Side chains at an antibody interface with a phosphatase-like domain

A protein surface that mixes exposed aromatic rings, charged side chains and open backbone poses an awkward chemical problem. A binder has to cover the greasy parts while compensating the polar groups for the water they lose. Such a site, made mostly of loops, lies on the target here, the beta-lactamase hydrolase-like protein phosphatase-like domain-containing protein from Gammaproteobacteria.

Target sequence: MPDSTQDNTQDNLRYIKLTDTVAASPQITADDMSAVAAAGYKIVINNRPDGEAMGQPTSEELRQAAEAAGLEYHYYPLNAFNYPGDDLSAMAALFDDPRGVFAFCRSGTRSSNLWISSRSGDAQGQARQHAQQLGFDVSMSMA

Starting antibody Fv: VH: QVQLVQSGAEVKKPGASVKVSCKAFGYTFTSYNIHWVRQAPGQGLEWVGWINPKYGFTNYAQKFQGRVTMTRDTSISTAYMELSRLRSDDTAVYYCARPDKKTEQLGIWGQGTMVTVSS VL: DIQMTQSPSSVSASVGDRVTIACRASESIGEILNWYQQRPGKAPQLLIYAASKLHSGVPSRFSGSGSGTDFTLTINSLQPEDFATYYCQQGFSLPVTFGGGTKLEIK

None of these antibodies was made or assayed, so every structure and outcome is a prediction. Antibody residues are marked HC for the heavy chain or LC for the light chain, and are numbered sequentially along each. Every trial was built on the running best and compared with it.

The first trial made the mutant LC E31L, and predicted binding was greatly enhanced. In CDR-L1, the glutamate had only grazed target G51. The leucine lay against target E52, A53 and M54 and formed a backbone-to-backbone hydrogen bond with E52. HC N33 and HC W50 also gained hydrogen bonds, to target N82 and A80 respectively. Replacing a negative charge near an acidic loop with a nonpolar surface probably let the two settle together. This became the running best.

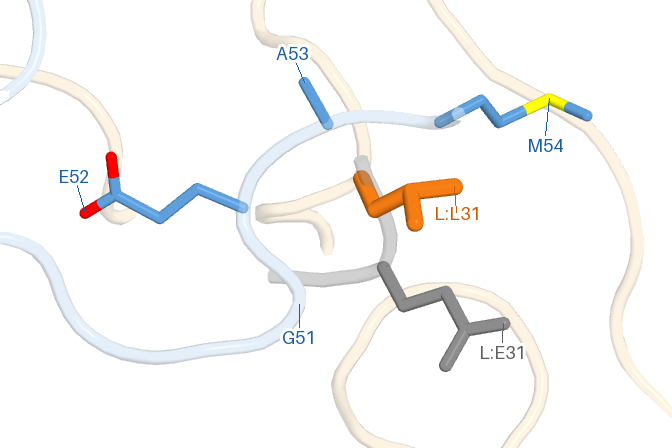
LC E31L beside target G51, E52, A53 and M54, with the old side chain gray, the new one orange and target residues blue. The close-ups each come from a single predicted structure, whose polar contacts are dashed; the text follows the consensus of the predictions, so the two can differ.

With LC G91Y, in CDR-L3, the modelled complex seemed more loosely bound. The glycine had scarcely reached target A80 and F81, whereas the tyrosine rested against F81. However, LC Q89 lost its own contact with that ring, and the recently gained hydrogen bonds from HC N33 and HC W50 disappeared. In this setting the added bulk apparently cost more than it supplied, and the substitution was set aside.

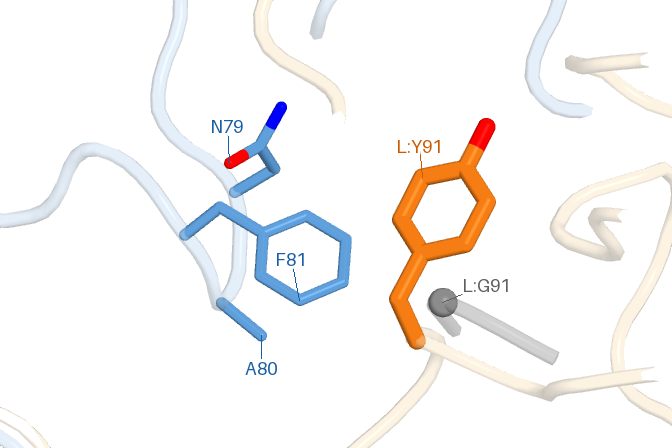
LC G91Y with target N79, A80 and F81.

As a variant of the running best, HC P99A+E104D was predicted to be a far weaker binder. In CDR-H3, the proline had touched target F81 and the glutamate's backbone had hydrogen-bonded to target N79. The variant could not be placed reliably on the target. Losing proline's rigidity may have loosened the loop, but the effects of the two substitutions could not be separated.

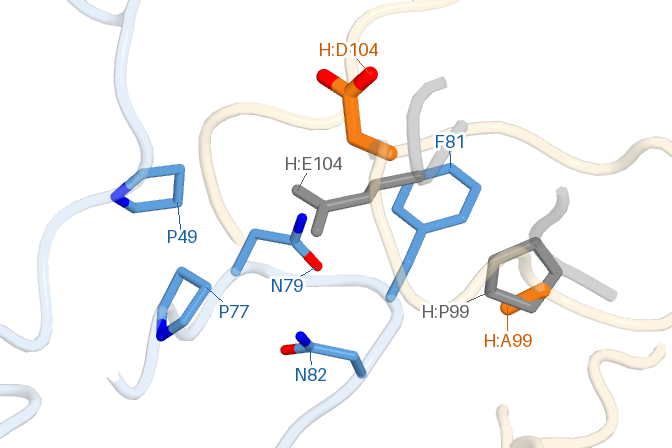
HC P99A+E104D with target N79, F81 and N82.

The LC Q89Y variant was dropped, with much worse computed binding. This CDR-L3 glutamine had sat against target F81, and with tyrosine no dependable arrangement of the complex emerged. A large, rigid ring may have crowded the space that F81 occupied.

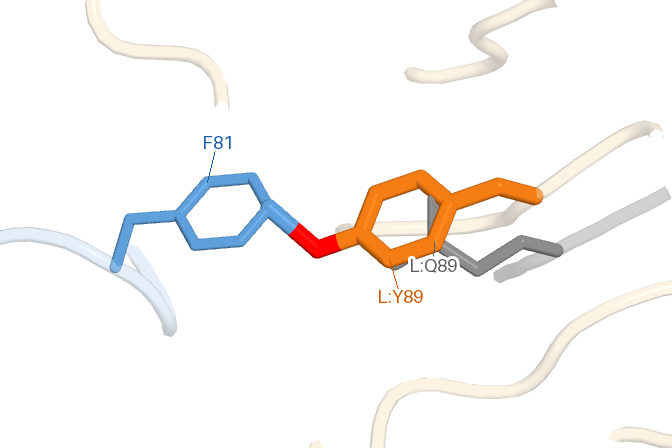
LC Q89Y with target F81.

LC I32H was expected to lower affinity sharply. The CDR-L1 isoleucine had leaned on target E52, while the histidine variant had no trustworthy bound structure to inspect. Perhaps a flat, polar ring could not reproduce the fit of a branched hydrocarbon. Isoleucine stayed.

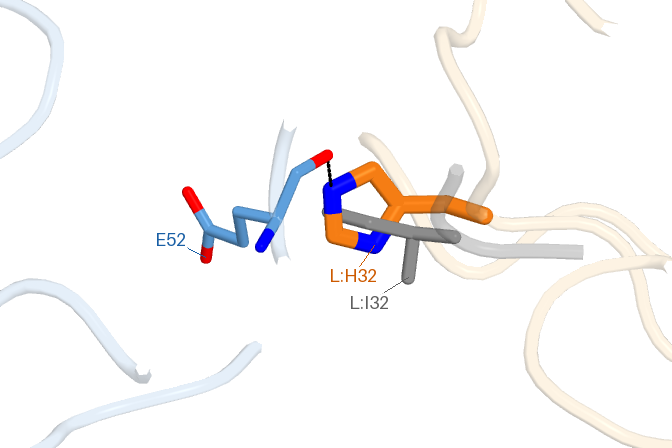
LC I32H with target E52.

Next came the mutant LC F92L, and predicted binding was enhanced. The CDR-L3 phenylalanine had contacted target R106, and the leucine met target E52 instead. A smaller nonpolar side chain may have fitted more easily beside these charged residues, although the exchange of contacts alone did not explain the gain. The substitution joined the running best.

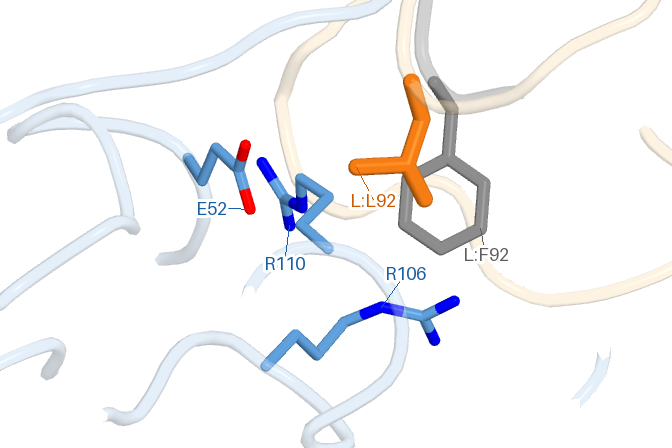
LC F92L with target E52, R106 and R110.

With HC N59M + LC L92K, the modelled complex seemed far more loosely bound. The CDR-H2 asparagine had hydrogen-bonded to the backbone of target S139, whereas methionine found no lasting partner. The lysine gave up leucine's contact with target E52 and put a positive charge near target R106. HC Y55 also slipped off target P84. The missing bond and the charge repulsion were both plausible causes, but neither substitution was tried alone, and neither was kept.

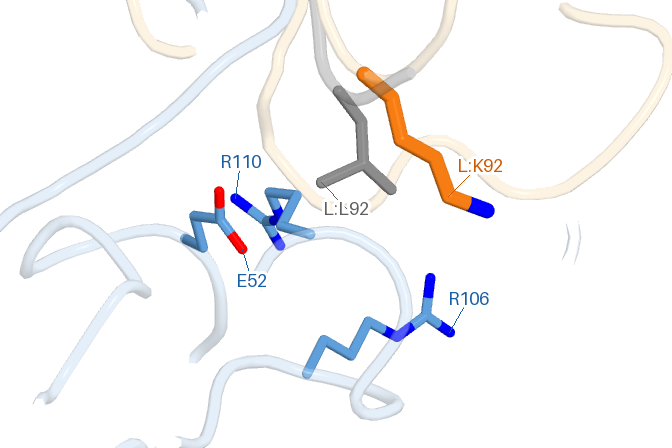
LC L92K with target E52, R106 and R110.

Compared with the running best, HC E104N was a weaker predicted binder. At this stage the glutamate only brushed target N79 and F81, and the asparagine made a backbone hydrogen bond to N79. CDR-H2 gained contacts with target G85 and D86. Against that, HC N33 lost its hydrogen bond to the target F81 backbone, HC Y55 left target P84, and LC L92 left target E52. The losses apparently outweighed the gains, and glutamate remained.

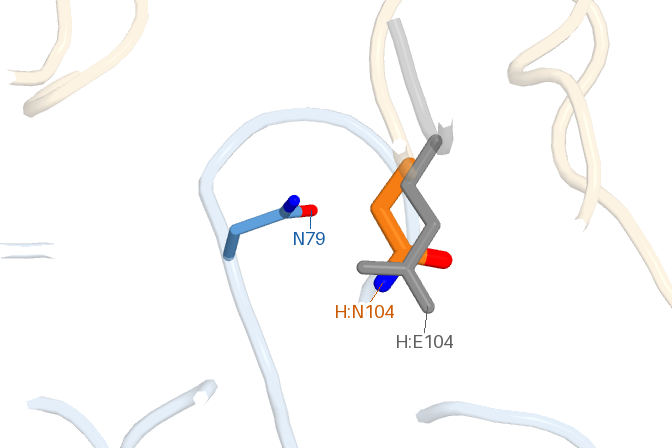
HC E104N with target N79.

The LC G30D variant was a keeper, predicted to bind the target better. In CDR-L1, the glycine had made only glancing contact with target E52 and A53. The aspartate formed salt bridges with target R48 and R106 and nestled against A53. Pairing an acid with these arginines probably more than repaid the contacts lost between HC Y55 and target P84 and between LC L92 and target E52.

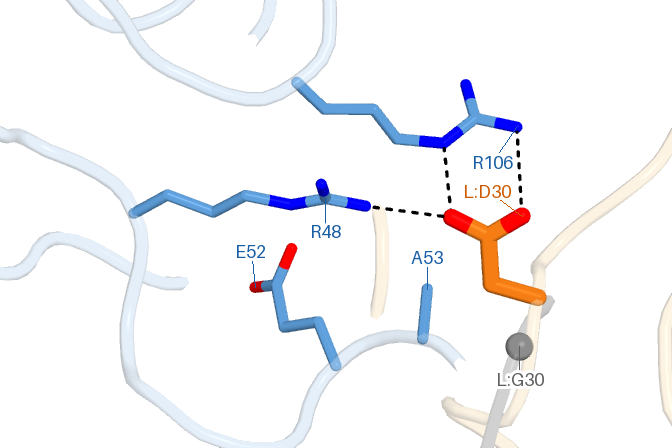
LC G30D with target R48, E52, A53 and R106.

LC D30Y, made on that new running best, was expected to reduce affinity greatly. The tyrosine lay along target R106 and hydrogen-bonded to it, but the salt bridges and the A53 contact were gone. LC L92, which by then touched R106, lost that contact too. A neutral ring seemed a poor replacement for a compact negative charge, and aspartate was retained.

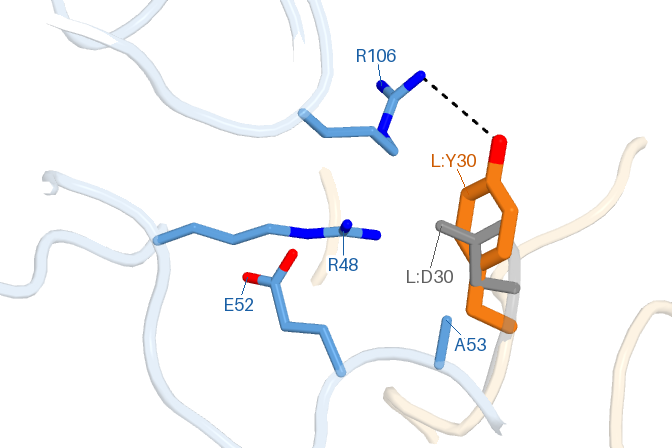
LC D30Y with target R48, E52, A53 and R106.

In the mutant LC D30G+L31K, predicted binding was severely diminished. The glycine and lysine made backbone hydrogen bonds to target E52 and G51 respectively, but the salt bridges and leucine's cover of target E52 through M54 vanished. Heavy chain contacts shifted as well, with gains at target P84, S117 and A143 and losses at N79, N82 and D86. The pair removed two side chains that had each been favored earlier, though their shares of this loss were unresolved. The running best stood.

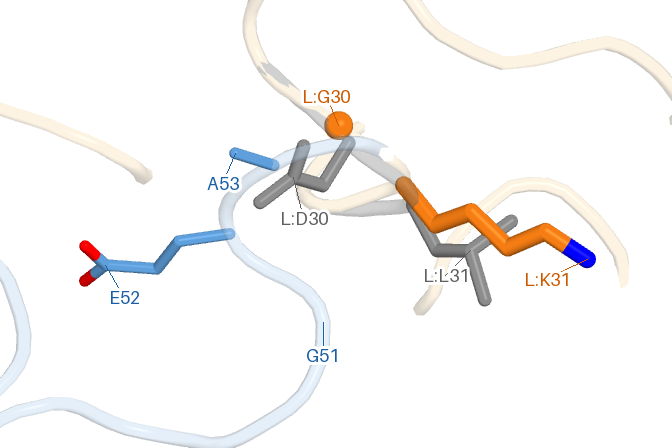
LC D30G+L31K with target G51, E52 and A53, the old binder laid onto the new pose.

With HC E104S + LC G91Y, the modelled complex seemed more tightly bound, and both were carried forward. The serine preserved the backbone hydrogen bond to target N79 that glutamate was by then making, and also touched and hydrogen-bonded to target N82. The tyrosine again met target F81. HC N59 gained a bond to the target M140 backbone, while contacts from HC N33 to target N82, HC K54 to target D86 and LC L94 to target A80 fell away. LC G91Y alone had been unfavorable, so its effect may depend on its surroundings. However, the light chain had changed since then and serine was never tried alone, so neither substitution could take the credit.

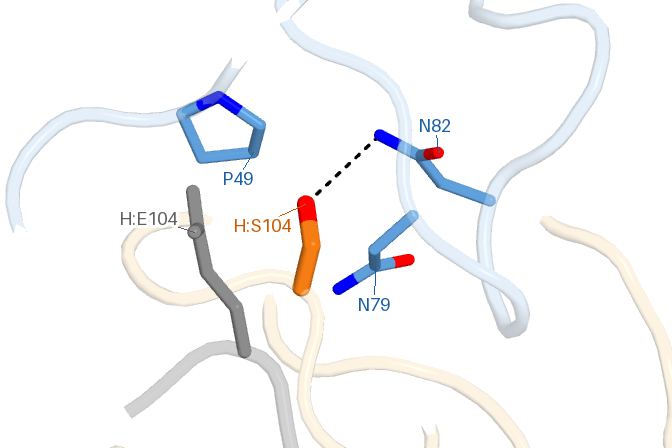
HC E104S with target P49, N79 and N82.

As a variant of the running best, HC L106I was computed to be a weaker binder. Both isomers touched target F81 from CDR-H3, but with isoleucine HC N59 lost its bond to target M140 and HC S104 no longer sat snugly against target N82. Branching closer to the backbone may have nudged the interface out of position. Leucine stayed.

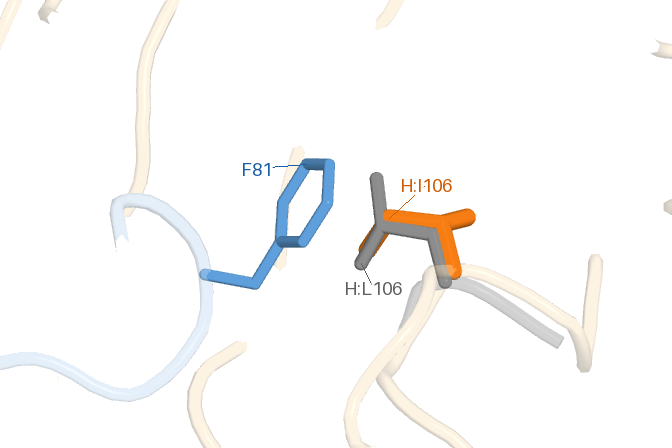
HC L106I with target F81.

LC Y91F was expected to leave affinity about intact. Phenylalanine kept the contact with target F81 and also reached target N79, suggesting that the tyrosine hydroxyl contributed little. With no clear gain, tyrosine was retained.

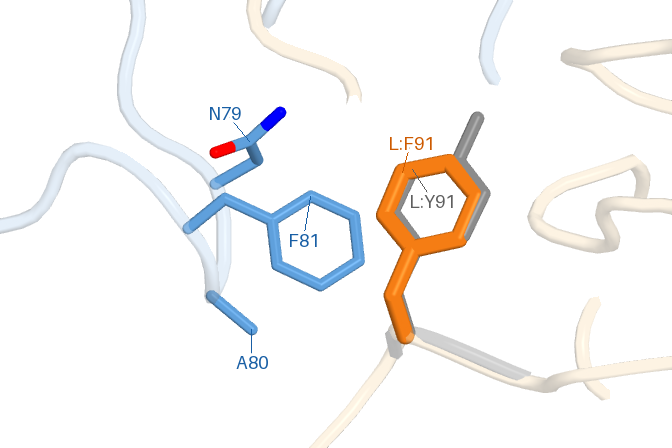
LC Y91F with target N79, A80 and F81.

The best design overall carried HC E104S and LC G30D+E31L+G91Y+F92L. It was predicted to bind far better than the start, with a confidently modelled interface.

Final sequence: VH: QVQLVQSGAEVKKPGASVKVSCKAFGYTFTSYNIHWVRQAPGQGLEWVGWINPKYGFTNYAQKFQGRVTMTRDTSISTAYMELSRLRSDDTAVYYCARPDKKTSQLGIWGQGTMVTVSS VL: DIQMTQSPSSVSASVGDRVTIACRASESIDLILNWYQQRPGKAPQLLIYAASKLHSGVPSRFSGSGSGTDFTLTINSLQPEDFATYYCQQYLSLPVTFGGGTKLEIK

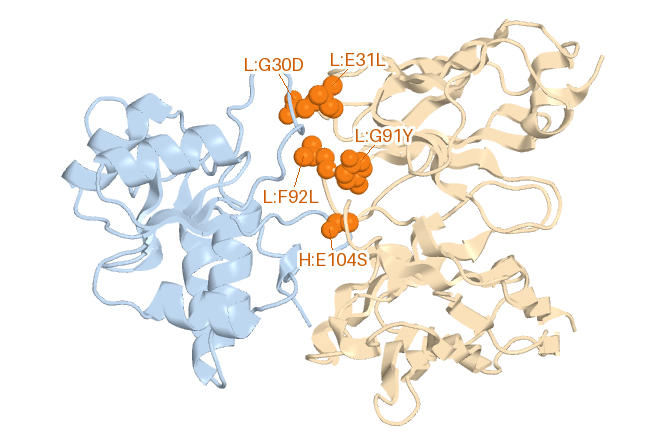
The whole final complex, with the target pale blue, the binder pale orange and side chains that differ from the start as orange spheres.

The predictions favored a binder that enclosed target F81, using HC H35, P99, Q105 and L106 together with LC Q89, Y91 and V96. Either tyrosine or phenylalanine served at LC 91 in the final setting, which included a small, polar serine at HC 104 beside target N82. Around this core, HC N33, H35 and N59 supplied hydrogen bonds to the target backbone, and the aromatic HC W50, Y55 and F57 covered target Y83, P84 and L88.

At the charged patch, the predictions favored aspartate at LC 30 facing target R48 and R106, with aliphatic side chains at LC 31, 32 and 92. They argued against removing that aspartate, and against glutamate at LC 31, histidine at LC 32, tyrosine at LC 89 or isoleucine at HC 106. Lysine at LC 31 or 92 also looked best avoided, although that evidence came only from paired substitutions.